# Antibody Fv swaps against an Enterococcus 4'-phosphopantetheinyl transferase domain-containing protein

Target, the Enterococcus protein or one domain of it: MMDEAIIILKEQVGITTQETDWGFESVTAEREELDPTIIKVTNTDLPKLVLTHLYLYVEQESGKDFVVYFITDTTSSCEYTRGILVEGKLHWYSYGESHD

Starting Fv, numbered sequentially along each chain: VH: QVQLQQSGPEDVKPGASVKISCKASGYLKSFGAYNWNWVKQSPGKGLEWLAHINLEFLTNYNPSLKSRATLTVDKSSSTVYLELRSLTSEDSSVYYCARNDGYFTKIPIAYWGQGTTVTVSS VL: DIVMTQTPSSLPVSLGDQASISCRSSQSLLLSNGENLLEWYLQKPGQSPKLLIYKASNRFSGVPDRFSGSGSGTDFTLKISRVEAEDLGIYYCFQKYQTPLTFGAGTKLELK

A model of the two together, with the target as the first chain:
Amino acid sequence: MMDEAIIILKEQVGITTQETDWGFESVTAEREELDPTIIKVTNTDLPKLVLTHLYLYVEQESGKDFVVYFITDTTSSCEYTRGILVEGKLHWYSYGESHD
Amino acid sequence: QVQLQQSGPEDVKPGASVKISCKASGYLKSFGAYNWNWVKQSPGKGLEWLAHINLEFLTNYNPSLKSRATLTVDKSSSTVYLELRSLTSEDSSVYYCARNDGYFTKIPIAYWGQGTTVTVSS
Amino acid sequence: DIVMTQTPSSLPVSLGDQASISCRSSQSLLLSNGENLLEWYLQKPGQSPKLLIYKASNRFSGVPDRFSGSGSGTDFTLKISRVEAEDLGIYYCFQKYQTPLTFGAGTKLELK
């Protein structure tokens, strides 16, 4: 997932990064805890529990933050959606649609 | 050093709403990316974690308050808010804002506001 | 929800005593990397909570070395080797393993 976050940021935002530029954590969450905006862009009903994989890049000079997220089942075997937040705003997501 | 200054006490009637503010002093690079928490304390129940925002992505609410609470972050004023709606006497408590010592959930909570007392009485 | 059970609920001491506080979780807090997502906080009378210990055994910056945390999985202990007056208050354990994040009910450390 780290290498996918690097690729997605490059492709969708045009920023090249290395693994050492990123922090990450994965957090189990109930679907009711998710932002409604993320739920609406998810193309399927989410299970009651999901694993949220969050990758943070903070641009050194500007302090601008980029979050790449992946939402999976609790075994990480099924991915429901992925996307990019720029300064906390949804910039891009994948389930056949992208939003700016 | 980071200091968290909360808004003053609220004395309200059942059914009302309150919006508690938490202003951080000093400059914080990527203010919104930090993990911000709200914690409730009632005399008979100790500390109860209410909500956090994780990397501007996931706003998690304790199920007991998810439908009545909204956590928001305002970068421009360096302020975090907790709005509580449809208040009852059980919401009478002290409410703390708190920030982790870094961006991620697993990093411990190191900075606490002074608390905001909310009193709900008929 | 992960239930955090603290014992005792009240711990009367004399200054200079050793104190020991127990915290048990209803599920393991141990990650595959060997870290336990368990924290200890002290709330002194009239004050906000303050961080003492994170990841079960690490003292936060500025915390005196008379405080030590131990344990793994479901069983955790906070020890104070020589209680001082400034240590009086309520101690809470707190799990960071899964949401909703949960505190123990607290242990009041008080003078006999």

Every structure and outcome here came from a computer model, not from a laboratory measurement.

## Heavy p.Glu56Arg

The first candidate, heavy p.Glu56Arg in CDR-H2, had much weaker predicted binding than the starting template. Heavy Glu56 had hydrogen-bonded to the backbone of target Gly88 while sitting near the like charge of Asp65. Arginine would remove that repulsion, yet the model could not place this Fv reliably, and the contacts did not explain why.

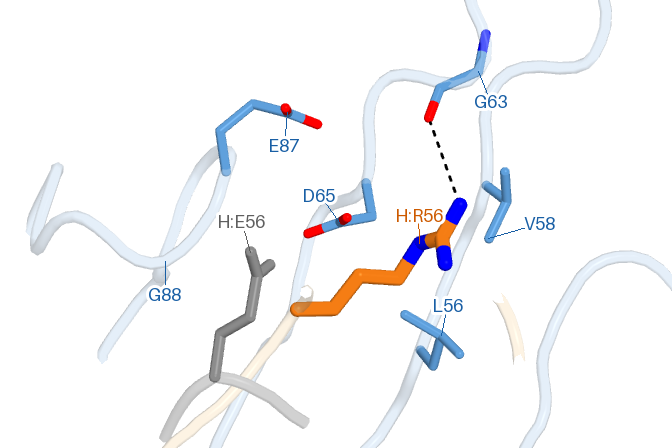
Heavy p.Glu56Arg near target Asp65, Glu87 and Gly88, with the old side chain gray, the new one orange and target residues blue. Dashes in these pictures mark polar contacts in a single prediction; only those that persist from model to model count as bonds in the text.

## Heavy p.Tyr61Asn, light p.Thr99Tyr

Pairing heavy p.Tyr61Asn in CDR-H2 with light p.Thr99Tyr in CDR-L3 made binding far less likely, by the model. Heavy Tyr61 had made no consistent contact, and light Thr99 had only grazed target Glu33. No dependable complex emerged, and neither swap could be singled out.

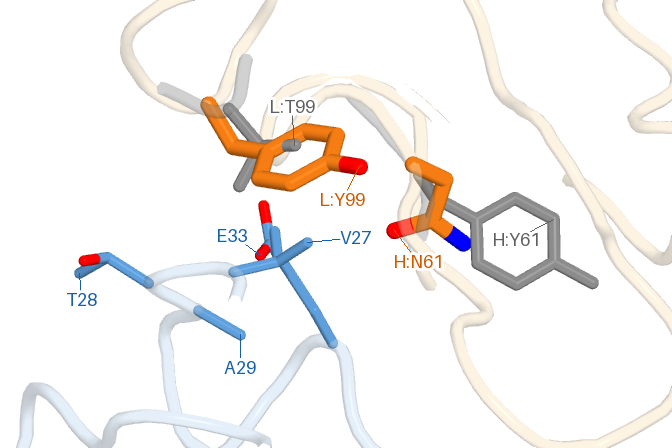
Light p.Thr99Tyr and heavy p.Tyr61Asn, overlaid on the template's pose near target Val27, Thr28, Ala29 and Glu33.

## Heavy p.Asn60Arg, p.Thr105Ser

With heavy p.Asn60Arg in CDR-H2 and p.Thr105Ser in CDR-H3, predicted binding was stronger, and this candidate became the template. Heavy Asn60 had just brushed target Glu33, whereas the longer arginine lay against it and hydrogen-bonded to the Thr28 backbone. Heavy Ser105 preserved threonine's hydrogen bonds to target Glu25.

Heavy Phe57 and Thr59 also gained backbone-to-backbone bonds with target Asp35 and Glu33, respectively, while heavy Lys29 lost its bond to target Gln60. A better-seated CDR-H2 may explain the gain, though the swaps were not separated.

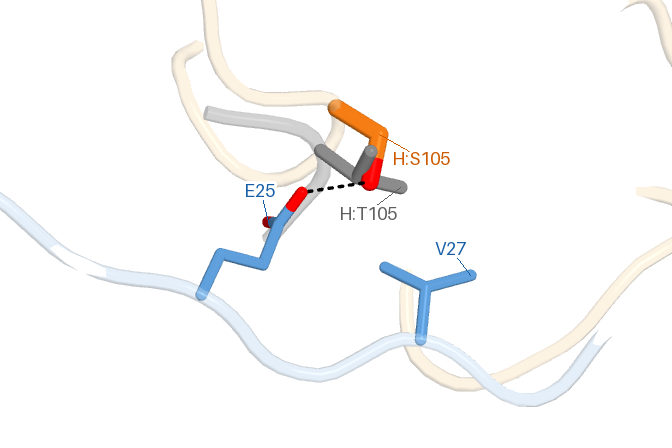
Heavy p.Thr105Ser beside target Glu25 and Val27.

## Heavy p.Phe104Asn

Predicted binding fell sharply with heavy p.Phe104Asn in CDR-H3. The phenylalanine had covered target Gly23, Phe24, Glu25, Leu54 and Leu56, a patch formed by strands. Small, polar asparagine probably could not replace that broad nonpolar face, and the Fv's placement became uncertain.

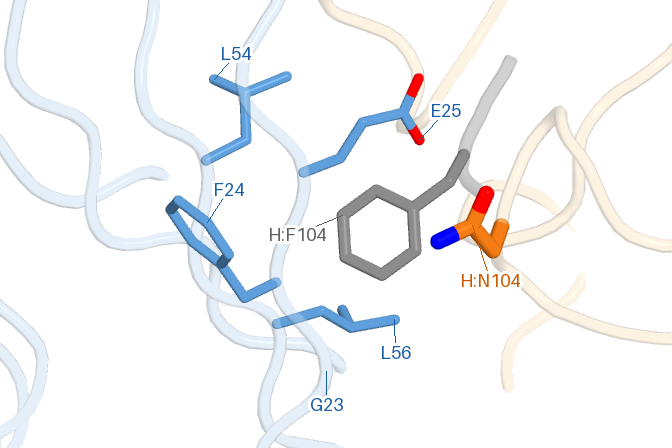
Heavy p.Phe104Asn among target Gly23, Phe24, Glu25, Leu54 and Leu56.

## Heavy p.Ser105Gly

Heavy p.Ser105Gly left the Fv much less likely to bind, by the model. Serine had engaged target Glu25 through both backbone and side chain. Glycine lacks the hydroxyl and makes a loop more flexible, and either effect might explain why no convincing arrangement was found.

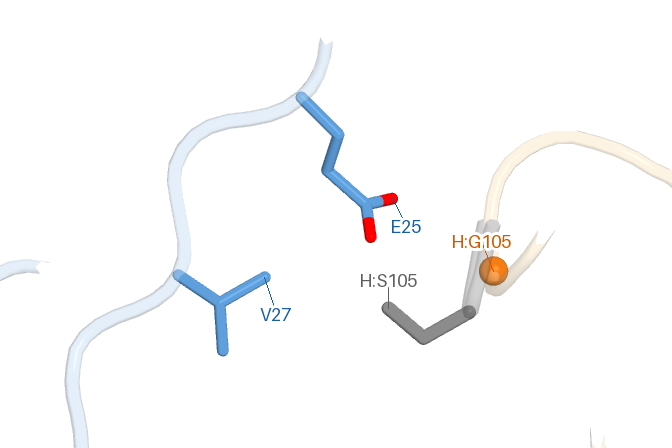
Heavy p.Ser105Gly, overlaid on the template's pose beside target Glu25 and Val27.

## Heavy p.Leu55Phe, p.Glu56Asp, p.Tyr103Glu

Combining heavy p.Leu55Phe, p.Glu56Asp and p.Tyr103Glu greatly weakened predicted binding. The Fv docked differently. Heavy Phe55 rested on target Leu56, whereas leucine had skimmed Gly88. Heavy Asp56 gave up glutamate's contacts with target Gly88, Lys89 and Leu90 and sat near the like-charged Asp65. In CDR-H3, heavy Glu103 met target Phe24 and Ser26 instead of tyrosine's partner, Val67. Poorly placed negative charge was a plausible cause, but the changed pose obscured each swap's share.

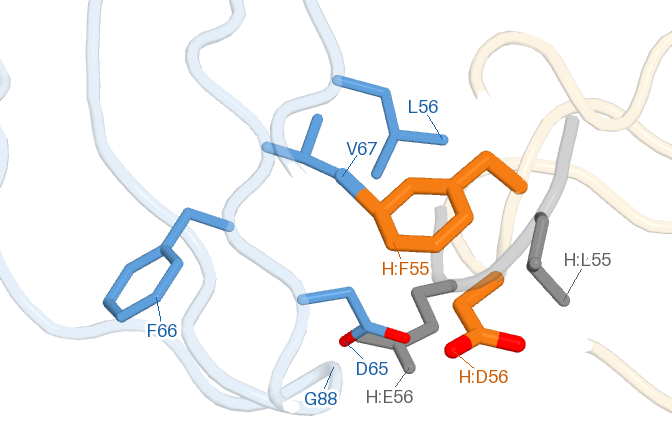
Heavy p.Glu56Asp and p.Leu55Phe near target Leu56, Asp65, Val67 and Gly88, with the template overlaid on the new pose.

## Heavy p.Tyr103Trp, p.Ser105Thr, p.Lys106Met

The CDR-H3 candidate carrying heavy p.Tyr103Trp, p.Ser105Thr and p.Lys106Met was less likely to bind, by the model. Tryptophan extended tyrosine's contact with target Val67 to Leu54 and Leu56, and heavy residues 105 and 106 kept their hydrogen bonds to target Glu25. These contacts did not account for the decline, although losing lysine's charge beside that glutamate may have mattered.

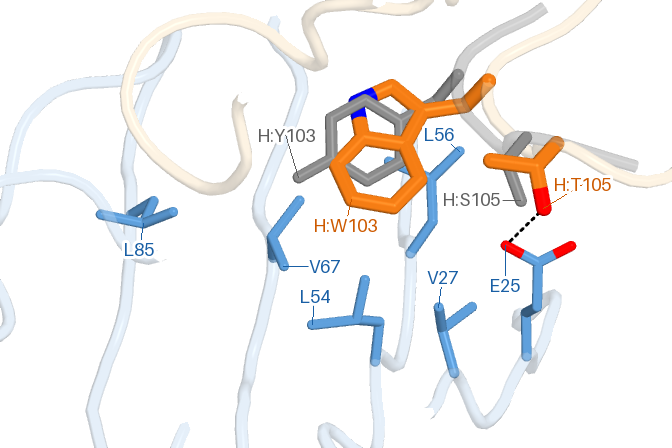
Heavy p.Tyr103Trp and p.Ser105Thr near target Glu25, Leu54, Leu56 and Val67.

## Heavy p.Phe104His

For heavy p.Phe104His, predicted binding was far weaker. The model settled on no trustworthy pose. Histidine is aromatic, but smaller and more polar than phenylalanine, so a ring alone was apparently not enough for the patch around target Phe24 and Leu56.

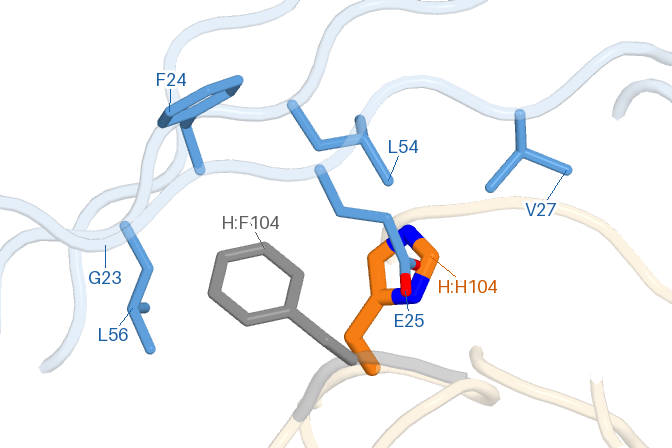
Heavy p.Phe104His, overlaid on the template's pose near target Gly23, Phe24, Glu25, Leu54 and Leu56.

## Heavy p.Asn54Ile

Heavy p.Asn54Ile in CDR-H2 strengthened predicted binding and was carried into the template. Asparagine had made only glancing contact with target Leu54, while isoleucine nestled against Val27. Heavy Ala33 gained contact with target Leu56, and heavy Leu55 with Leu54 and Leu56, though heavy Tyr103 left target Val67 and heavy Phe104 left Leu54. A branched hydrocarbon probably suited these nonpolar strand residues better than an amide.

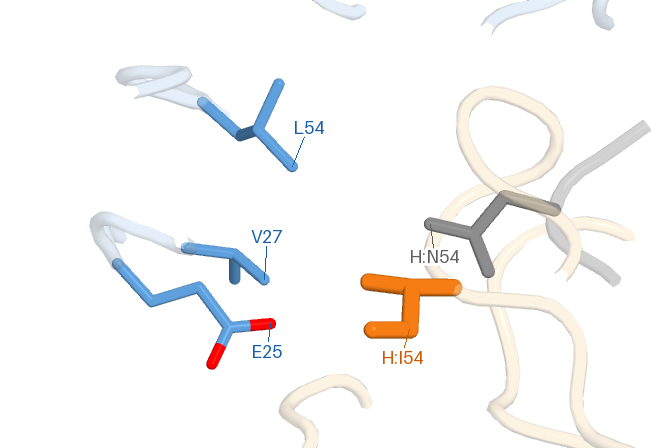
Heavy p.Asn54Ile beside target Glu25, Val27 and Leu54.

## Heavy p.Phe104Arg

By the model, heavy p.Phe104Arg was much less likely to bind than the template. Phenylalanine had lain across target Gly23, Phe24, Glu25 and Leu56, but arginine scarcely reached Phe24 and Glu25, and heavy Ala33 lost target Asp65. Even beside a glutamate, this position seemed to need nonpolar packing more than positive charge.

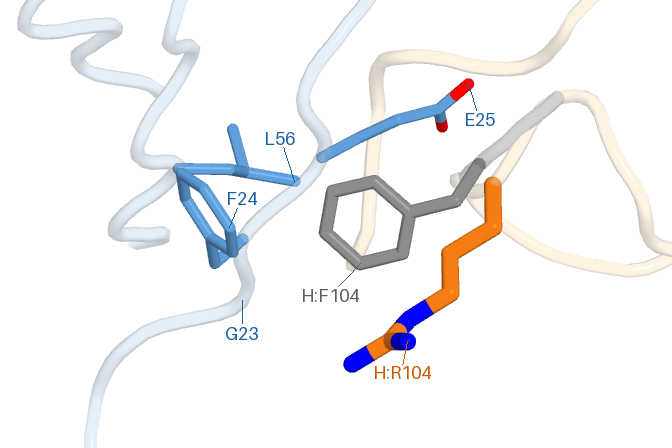
Heavy p.Phe104Arg among target Gly23, Phe24, Glu25 and Leu56.

## Heavy p.Glu56Arg, light p.Gln98Glu, p.Thr99Ser

Heavy p.Glu56Arg together with light p.Gln98Glu and p.Thr99Ser gave stronger predicted binding, and all three swaps entered the template. Where glutamate had faced a like charge, heavy Arg56 formed salt bridges with target Asp65 and Glu87, bonded to the Glu87 backbone and leaned on Gly88. Heavy Arg60 gained a salt bridge to target Glu33, while framework residue heavy Lys75 lost its bridge to Asp65. Neither CDR-L3 position contacted the target consistently, before or after.

The same arginine had fared badly in the starting Fv, so its effect apparently depended on context, whether the intervening heavy swaps or the accompanying light ones.

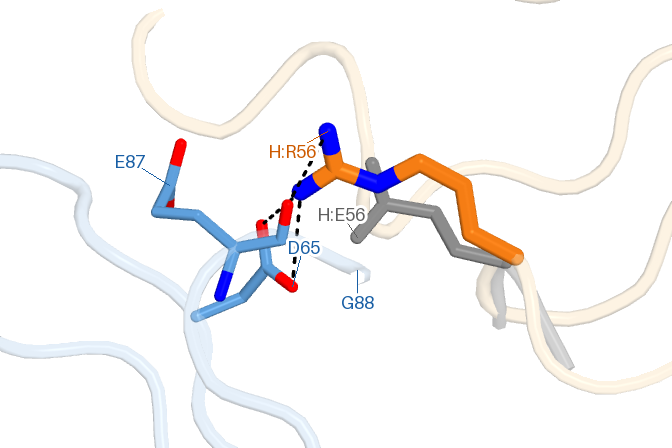
Heavy p.Glu56Arg beside target Asp65, Glu87 and Gly88.

## Heavy p.Arg56Thr

Predicted binding weakened with heavy p.Arg56Thr. Short and neutral, threonine lost the salt bridges to target Asp65 and Glu87 and only brushed Asp35, Leu85 and Gly88. This lone swap showed that arginine contributed in this template, probably through both reach and charge.

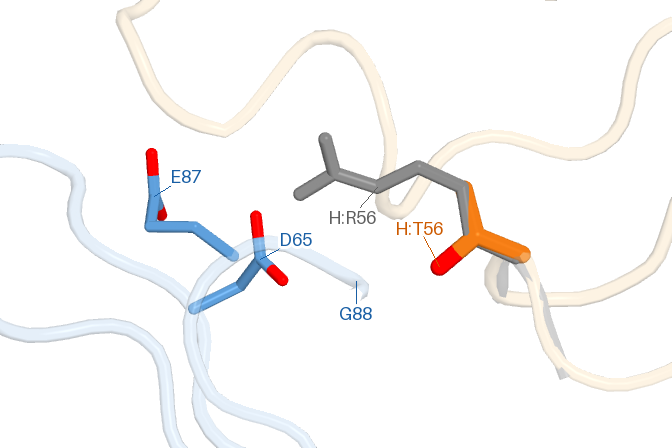
Heavy p.Arg56Thr beside target Asp65, Glu87 and Gly88.

## Heavy p.Leu55Trp, p.Phe57Glu

The candidate with heavy p.Leu55Trp and p.Phe57Glu was far less likely to bind, by the model. Heavy Leu55 had rested on target Leu54, Leu56 and Val67, and heavy Phe57 had filled a largely hydrophobic pocket of target Leu34, Ile38, Thr52, Leu54, Tyr69, Ile71 and Leu85. The new complex was too uncertain to read. Burying a carboxylate would be costly, and tryptophan may have crowded its site, but the two effects could not be separated.

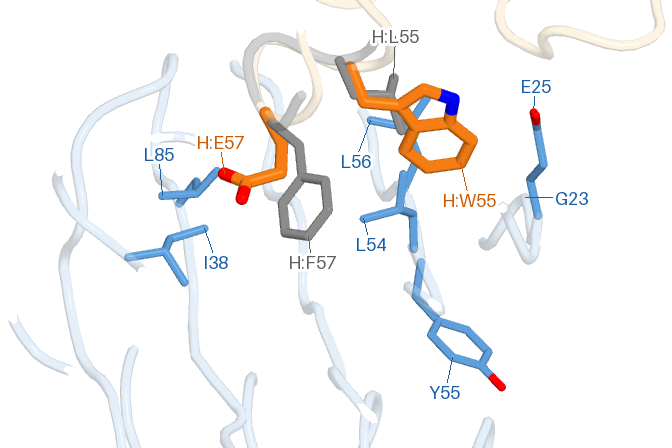
Heavy p.Phe57Glu and p.Leu55Trp near target Ile38, Leu54, Leu56 and Leu85.

## Heavy p.Ser30Gly, p.Tyr103Glu

Much weaker predicted binding followed heavy p.Ser30Gly in CDR-H1 with p.Tyr103Glu. Glycine lost serine's contact with target Val58, and glutamate met Phe24 instead of tyrosine's partners, Leu56 and Val58. Heavy Ala33 and Leu55 also shed contacts, and a restored salt bridge from heavy Lys75 to target Asp65 did not compensate. Uncovering the nonpolar strand surface was a likely cause, although heavy Glu103 was never tried alone.

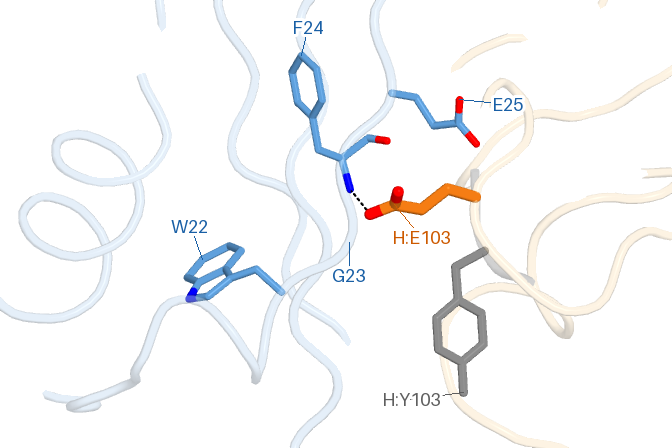
Heavy p.Tyr103Glu near target Trp22, Gly23, Phe24 and Glu25, with the template overlaid on the new pose.

## Heavy p.Ile54Leu, p.Thr59Asn, p.Phe104Tyr

Together, heavy p.Ile54Leu, p.Thr59Asn and p.Phe104Tyr weakened predicted binding greatly. Heavy Leu54 kept target Val27 and added target Leu54, and heavy Asn59 retained the backbone bond to target Glu33. Heavy Tyr104 lost target Phe24, however, and heavy Lys106 lost its salt bridge to Glu25. The added hydroxyl may have displaced CDR-H3, which would fit the sensitivity of position 104, but the other swaps could have contributed.

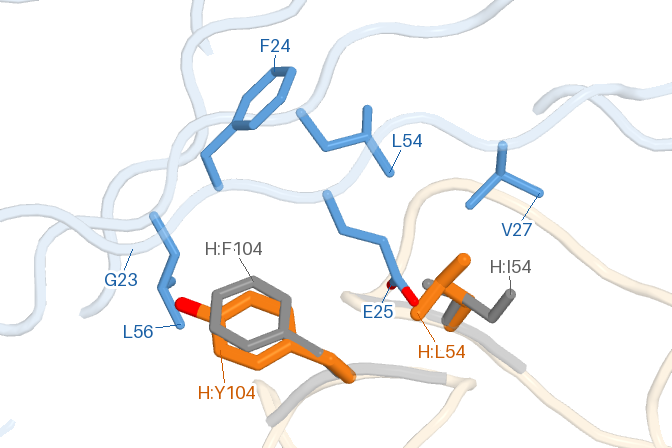
Heavy p.Phe104Tyr and p.Ile54Leu near target Phe24, Glu25, Val27, Leu54 and Leu56.

## Heavy p.Arg56Glu, p.Arg60Asn, light p.Ser99Thr

Restoring starting residues through heavy p.Arg56Glu, heavy p.Arg60Asn and light p.Ser99Thr made binding less likely, by the model. Heavy Glu56 again faced the like charge of target Asp65, without arginine's salt bridges. Heavy Asn60 hydrogen-bonded to target Glu33 but lost the salt bridge there and the bond to Thr28. Light residue 99 still had no regular contact, so the lost charge pairing was the likeliest explanation.

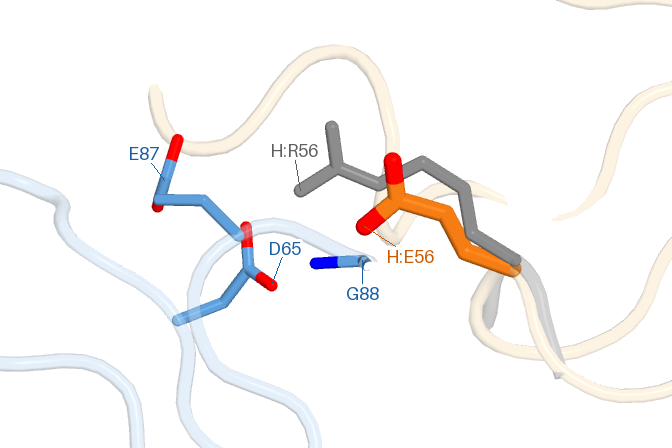
Heavy p.Arg56Glu beside target Asp65, Glu87 and Gly88.

## The final template

The best design carried heavy p.Asn54Ile, p.Glu56Arg, p.Asn60Arg and p.Thr105Ser, with light p.Gln98Glu and p.Thr99Ser. Its interface was confidently modelled, and its predicted binding was far stronger than that of the starting Fv.

Final sequence: VH: QVQLQQSGPEDVKPGASVKISCKASGYLKSFGAYNWNWVKQSPGKGLEWLAHIILRFLTRYNPSLKSRATLTVDKSSSTVYLELRSLTSEDSSVYYCARNDGYFSKIPIAYWGQGTTVTVSS VL: DIVMTQTPSSLPVSLGDQASISCRSSQSLLLSNGENLLEWYLQKPGQSPKLLIYKASNRFSGVPDRFSGSGSGTDFTLKISRVEAEDLGIYYCFQKYESPLTFGAGTKLELK

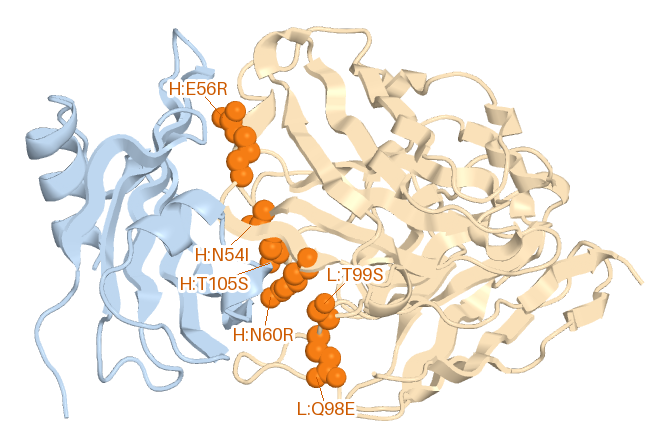
The whole final complex, with the target pale blue, the Fv pale orange and side chains that differ from the start as orange spheres.

## What this target wants

The predictions favored a heavy-chain interface with a hydrophobic center. Heavy Phe104 covered the patch around target Phe24 and Leu56, and Phe57 filled the pocket around target Ile38, Tyr69 and Leu85. Aliphatic heavy Ile54 and Leu55 and aromatic Tyr103 covered the neighboring strands.

Around that center, the model favored long, positive side chains facing target acids: heavy Arg56 at Asp65 and Glu87, Arg60 at Glu33, Lys75 at Glu87 and Lys106 at Glu25. Heavy position 105 suited a small hydroxyl-bearing residue bonded to target Glu25, and the CDR-H2 backbone paired with target Glu33 and Asp35.

The predictions argued most clearly against polar or charged replacements for heavy Phe104, glycine at heavy 105 and, in the final template, threonine at heavy 56. Introducing acids at heavy 56, 57 or 103 also looked unfavorable, though only in combined swaps. Even well-matched charge depended on context, since heavy Arg56 was favored only after other positions had changed.